# A minibinder against the arginine-rich face of a PemK/MazF toxin

An arginine projects from a strand of the target, a type II toxin-antitoxin system PemK/MazF family toxin from Aureimonas. Its charged, flat tip can pair with carboxylates or lie against aromatic rings, and the 66-residue starting minibinder offers it both. All structures and binding outcomes here are computed predictions, not laboratory measurements.

Target sequence: MLTAISSATLLRRSPSGTAKRTRRATPIFRRGDIVRVPFPFVETNRTRNRPGLVVSNGTTSSRFGLLWVVMITGAGHEPWPEDVDVGPSHADFGLAIPSRIRVAKIAAISASQASLVGQIDKTILDAVMKRVRAIVGLD

Starting binder: MSLEELFEELLETVDDDTLYEAIDTAFDKWLKENGVSENDEVADNLFDDGMYKARKVVAERKAARQ

The predicted pose of the binder on its target:
């Protein structure tokens, strides 16, 4: 199999997946994608590249060029009530260290600044979305 | 010098109002000097620990002035 998969484009999973011959297009990300993005740090008024989980739908990315991303952090930090543990399969999702999804830390990020790292499994995604619903008052 | 040792030194020597920026700047310098990618998740995790400790120190010093 090919590591020629750039960003999210080859995960489009179309049989034709025939990529453009053009410069890398802005990928279309969807809920469940793990991306690396410039995540804001209020203490410095700057960003740092961090892994994050896309919780917005693909329409947000394709129509507005925006992602809603919750931060992923190392599992060794003090847990927050809304954290979802990634579990022992973190490497399969493209995460190099044991990790937690910190659902309470959400940002709107330009899709053009994101690069694909992997995909979370459905069980973990469902747990995250349950927390998102609770945080926004739709539980 | 390890990244943890660098941050502990900054926590001890840098004023509260410049501490976060000092950590941020020192981290970039450390990455460059040690050939570590800015996408290295282990280094990023240590940076987050440093910032967590900095927030704690600043809060403690602020409380002590009251």
């Amino acid at each position: 199999m090919l590591t020629a998969i750039s960003s999210a484009t080859l995960l489009r999973r179309s049989p034709s997946g025939t990529a453009k011959r053009t410069r890398r297009a802005t990928p279309i990300f969807r809920r469940g994608d793990i991306v690396r993005v410039p995540f804001p740090f209020v203490e410095t008024n700057r960003t740092r590249n961090r892994p994050g989980l896309v919780v917005s739908n693909g329409t947000t990315s394709s129509r507005f060029g925006l992602l809603w991303v919750v931060m992923i952090t190392g599992a060794g930090h003090e847990p927050w009530p809304e954290d979802v543990d990634v579990g022992p399969s973190h490497a399969d999702f493209g995460l190099a260290i044991p990790s937690r999804i910190r659902v309470a830390k959400i940002a709107a990020i330009s899709a053009s600044q994101a690069s694909l790292v992997g995909q979370i499994d459905k069980t973990i995604l469902d747990a995250v979305m349950k927390r998102v619903r609770a945080i926004v008052g739709l539980d | 010098m390890s990244l943890e040792e660098l941050f502990e030194e900054l926590l001890e020597t840098v004023d509260d109002d410049t501490l976060y920026e000092a950590i941020d700047t020192a981290f970039d310098k450390w990455l460059k000097e040690n050939g570590v990618s800015e996408n290295d998740e282990v280094a990023d995790n240590l940076f987050d620990d440093g910032m967590y400790k900095a927030r704690k120190v600043v809060a403690e010093r602020k409380a002590a002035r009251q």

That arginine, target R48, meets binder D24, F27 and D28 from helix 2 and F47 from helix 3. Nearby, target R46 and R50 pair with binder acids. Each step alters the working design, the highest-ranking binder so far.

## The rim at target E43 and R36

Step 1 swaps Y to H at position 20 and N to D at position 39, and predicted binding is far weaker. Binder Y20 had rested against target E43, and loop residue N39 against target R36. The variant cannot be placed reliably, so its contacts offer no explanation.

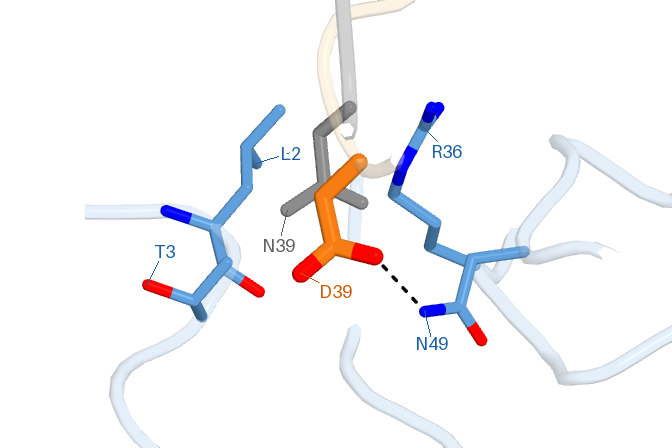
N to D at position 39, with the old side chain gray, the new one orange and target residues, including R36 and N49, blue. These views use one predicted model apiece and draw its polar contacts as dashes; only those that persist from model to model count as bonds in the text.

Step 2, Y to G at position 20 with D to L at position 24, ranks far lower. Binder D24 had formed salt bridges with target R46 and R48. The new pose is uncertain, but leucine cannot pair charges, and glycine may loosen helix 2.

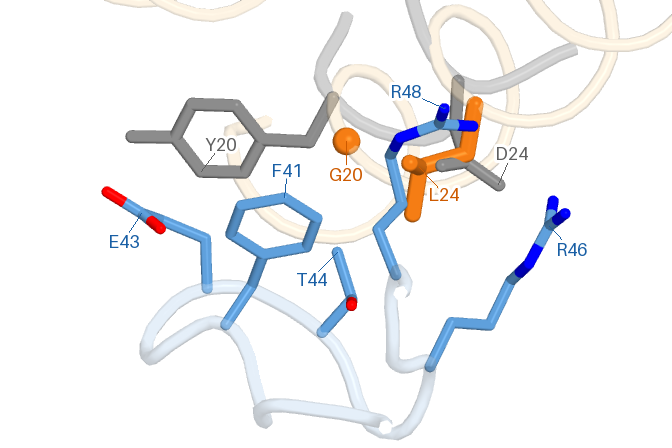
Y to G at position 20 and D to L at position 24, near target E43, R46 and R48.

Swapping D to V at position 49 and R to Q at position 55 in step 3 is predicted to boost binding. On helix 3, V49 settles against target H77, which the aspartate only grazed, while Q55 replaces a salt bridge to target E43 with a hydrogen bond. Binder N45 and D48 gain hydrogen bonds to target G74 and T73, respectively. Both swaps carry forward.

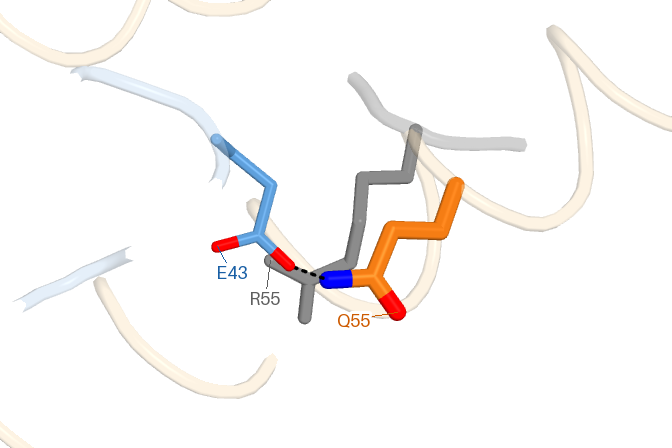
R to Q at position 55, beside target E43.

## Around target F41 and W80

Step 4 brings F to L at position 47 and M to L at position 51, and ranks much lower. Binder F47 had lain against target F41 and R48, and M51 against target E43. No dependable pose emerges; the leucines may lack the necessary shape or reach.

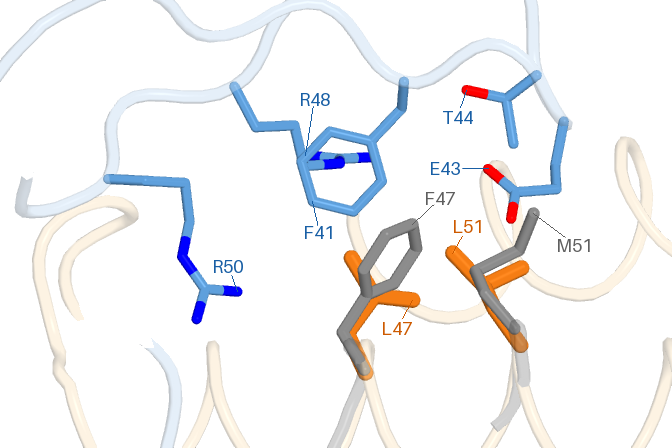
F to L at position 47 and M to L at position 51, near target F41, E43 and R48.

With D to P at position 28 and Y to H at position 52 in step 5, predicted binding is much weaker. Binder D28 had paired with target R48, and Y52 had leaned on target W80. The variant's placement is unresolved, but proline removes a charge and may distort helix 2.

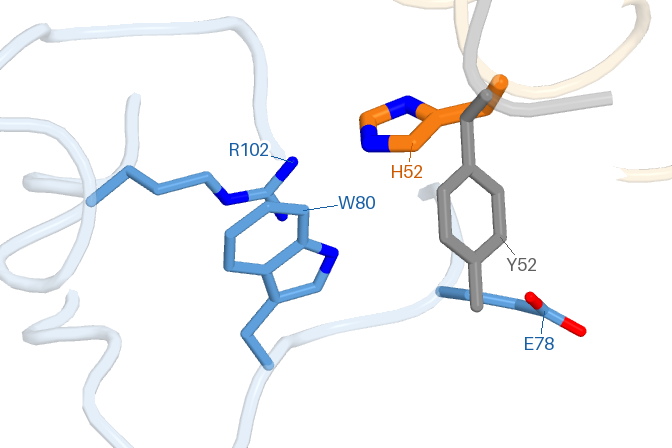
Y to H at position 52, laid onto the earlier pose beside target E78, W80 and R102.

Step 6 swaps T to D at position 25 and Y to D at position 52, and predicted binding is stronger. Binder position 25, previously without a steady partner, forms a salt bridge with target R46. Position 52 leaves target W80 to pair with target R102. Either acid plausibly suits this basic surface, and both join the working design.

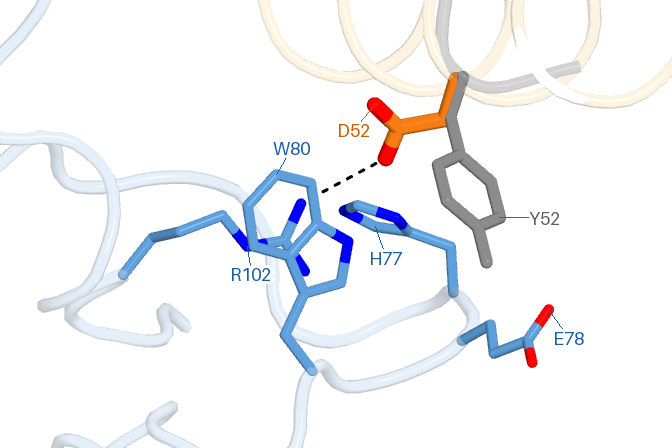
Y to D at position 52, near target W80 and R102.

## The target's loops and the cover over R48

In step 7, E to V at position 41 and N to M at position 45 are predicted to diminish binding sharply. Binder E41 had lain along target L95, A96 and I97, hydrogen-bonding to the A96 backbone, while N45 bonded to target G74 and H77. Nonpolar side chains are poor substitutes for such bonds, though no trustworthy pose confirms this explanation.

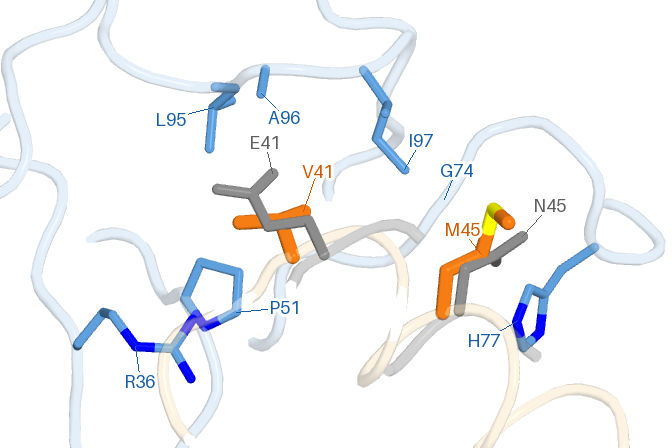
E to V at position 41 and N to M at position 45, near target G74, H77, A96 and I97.

Step 8, F to Q at position 27 with V to L at position 49, ranks lower. The binder sits differently: Q27 loses the ring's contact with target R48, and L49 leaves target H77 to graze target L10 and R13. Either swap could drive the shift.

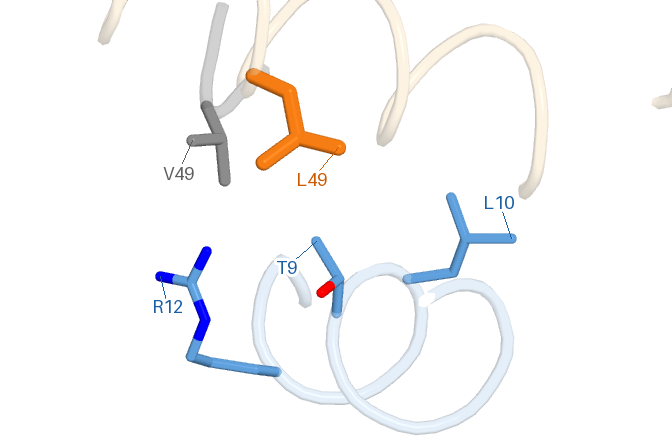
V to L at position 49, with the old binder laid onto the new pose near target T9, L10 and R12.

Predicted binding is far weaker after step 9 swaps F to L at both positions 27 and 47. Binder L27 scarcely reaches target R48, although L47 still meets target F41 and R48. Binder D44 also loses its salt bridge and backbone hydrogen bond to target R50. Hydrophobicity alone apparently cannot replace this pair of flat rings.

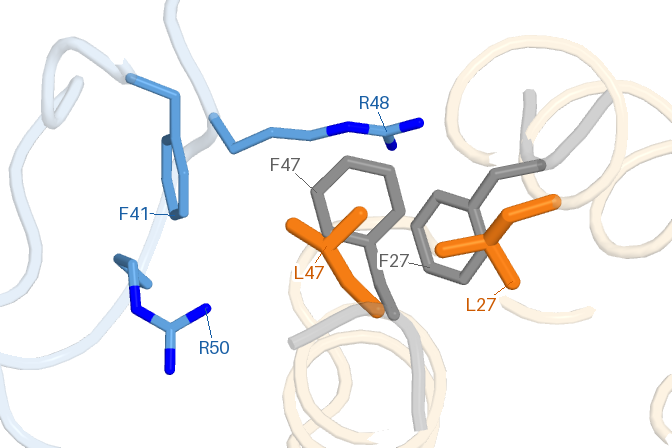
F to L at positions 27 and 47, beside target F41, R48 and R50.

Step 10 introduces N to S at position 45 and L to I at position 46, and ranks higher. The smaller S45 gives up hydrogen bonds to target G74 and H77, and binder position 46 has no steady partner before or after. These local contacts do not explain the gain, though binder D52 now touches and hydrogen-bonds to target W80. Both swaps are kept.

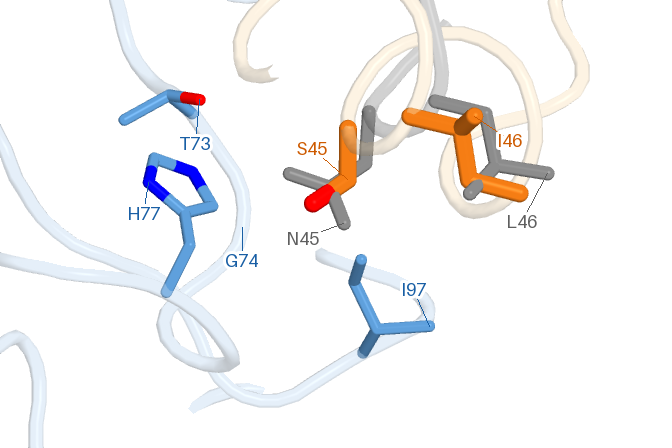
N to S at position 45 and L to I at position 46, near target G74, H77 and I97.

## The acids facing target R46 and R36

Step 11, D to H at position 24 and N to E at position 39, leaves predicted binding about level. Binder H24 loses the salt bridges to target R46 and R48 but contacts both, hydrogen-bonds to R48 and reaches target F41, which may compensate. Binder E39 touches target R36 without the asparagine's hydrogen bond. Neither swap is kept.

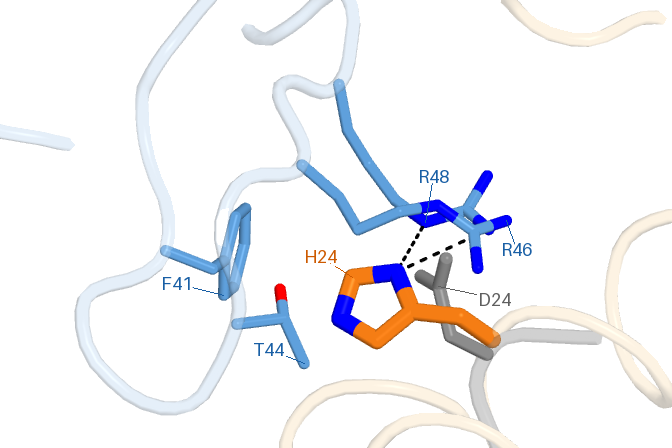
D to H at position 24, among target F41, T44, R46 and R48.

The ranking hardly moves with Y to H at position 20 and E to D at position 41 in step 12. Histidine takes over the tyrosine's contact with target E43. The shorter binder D41 lets go of target L95 and A96 but retains I97 and a salt bridge to R36, perhaps the more useful contacts. The working design stands.

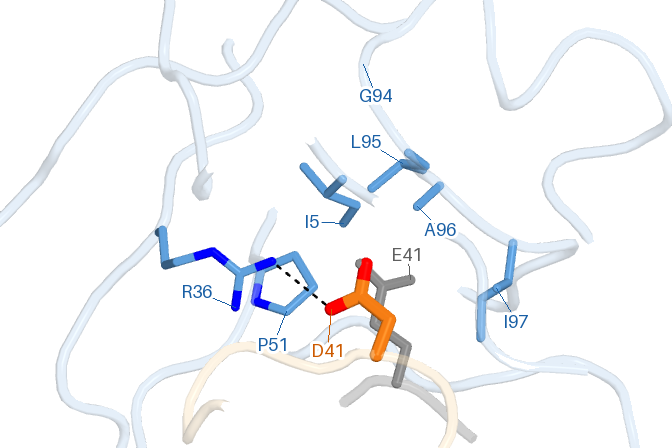
E to D at position 41, near target R36, L95, A96 and I97.

Step 13 combines D to L at position 25 with E to H at position 41 and is predicted to diminish binding greatly. Binder L25 loses target R46, while H41 leaves target R36 and moves toward target I72, T73 and S99. The new contacts seem a poor exchange for the lost charge pairs.

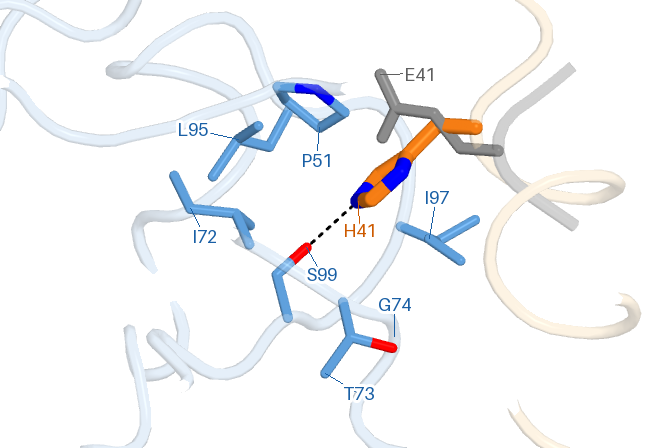
E to H at position 41, near target I72, T73, I97 and S99.

## Helix 3 and its neighbours across the site

Step 14 swaps V to D at position 49 and Q to R at position 55, and predicted binding is stronger. Binder D49 stays against target H77, and R55 restores the salt bridge to target E43 in place of a hydrogen bond. Both carry forward, reversing step 3. The intervening swaps may have changed what suits these positions, but the contacts do not settle why both directions gain.

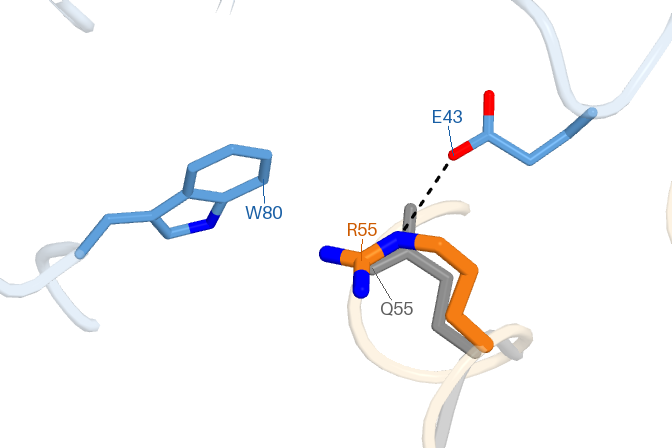
Q to R at position 55, near target E43 and W80.

In step 15, the variant with I to R at position 46 and D to H at position 48 ranks far lower. The binder's new arginine finds no steady partner where isoleucine had brushed target H77. Binder H48 touches target M71, but loses the bond to T73 and trades the salt bridge with R50 for a hydrogen bond. A less acidic helix probably suits this basic patch poorly.

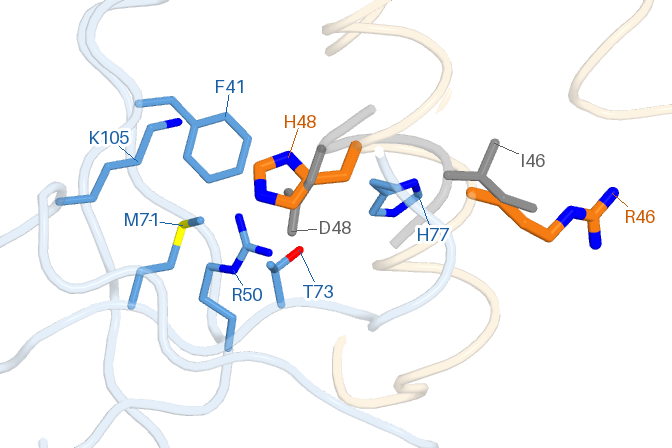
I to R at position 46 and D to H at position 48, near target R50, M71, T73 and H77.

Predicted binding is weaker in step 16, with D to H at position 44 and S to E at position 45. Binder H44 still touches target R50 but loses the salt bridge and backbone hydrogen bond. Binder E45 exchanges serine's bond to target H77 for bonds to the backbone of target A75 and G76, apparently without making up the difference.

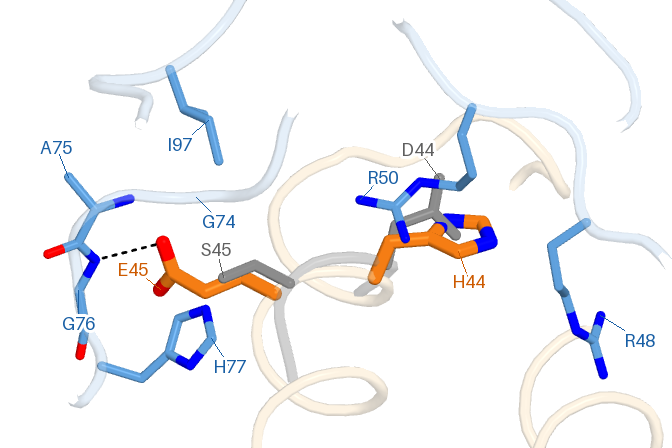
D to H at position 44 and S to E at position 45, near target R50, A75, G76 and H77.

Step 17, N to D at position 39 with D to Y at position 52, ranks about the same. Binder D39 gains a salt bridge to target R36 as binder E41 loses its own. Binder Y52 rests on target W80, without the aspartate's hydrogen bond or its pairing with target R102. Gains and losses may cancel, and neither swap is retained.

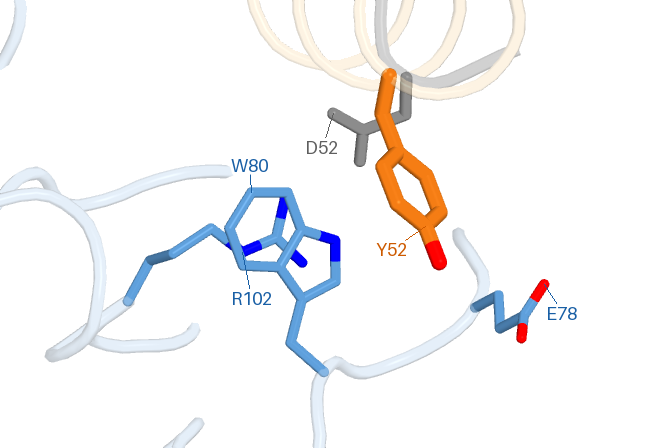
D to Y at position 52, near target E78, W80 and R102.

Swapping D to P at position 28 and F to I at position 47 in step 18 is predicted to diminish binding severely. Binder P28 forfeits the salt bridge to target R48, I47 loses target F41 and only skims R48 and R50, and binder F27 comes off R48 too. Uncovering this arginine is a likely cause, possibly compounded by proline straining the helix.

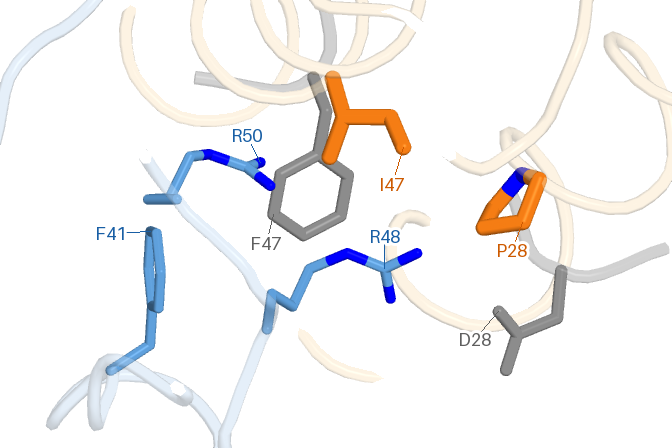
D to P at position 28 and F to I at position 47, near target F41, R48 and R50.

## The whole interface

The best design comes from step 14 and ranks far higher than the start, with a confidently predicted interface. It differs from the start by D25, S45, I46 and D52.

Final binder: MSLEELFEELLETVDDDTLYEAIDDAFDKWLKENGVSENDEVADSIFDDGMDKARKVVAERKAARQ

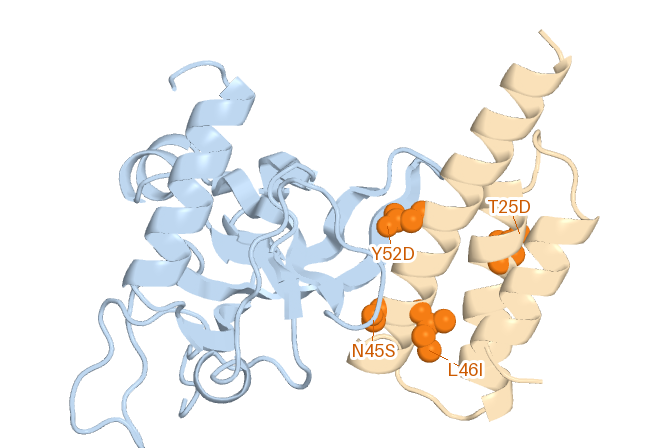
The final complex, with the target pale blue, the binder pale orange and side chains that differ from the start as orange spheres.

The predictions favor an acidic binder face matched to the target's arginines: D24, D25 and D28 for R46 and R48, an acid at 41 for R36, D44 and D48 for R50, and D52 for R102. Among these charges they favor aromatic rings at binder positions 27 and 47, covering target R48 and F41. Toward the edges, the preferred binder sets a small, polar S45 beside target H77, and Y20, M51 and a basic R55 around target E43.

Some positions appear flexible: in particular pairings, the binder tolerates H20, H24, D41, Y52 or an acid at 39, although H20 and D39 together fare badly in the starting design. The predictions disfavor variants that replace the phenylalanines with aliphatic side chains, put proline at 28, or remove the acid at 41, 44 or 48. Because the swaps come in pairs, each preference at a single position remains an inference.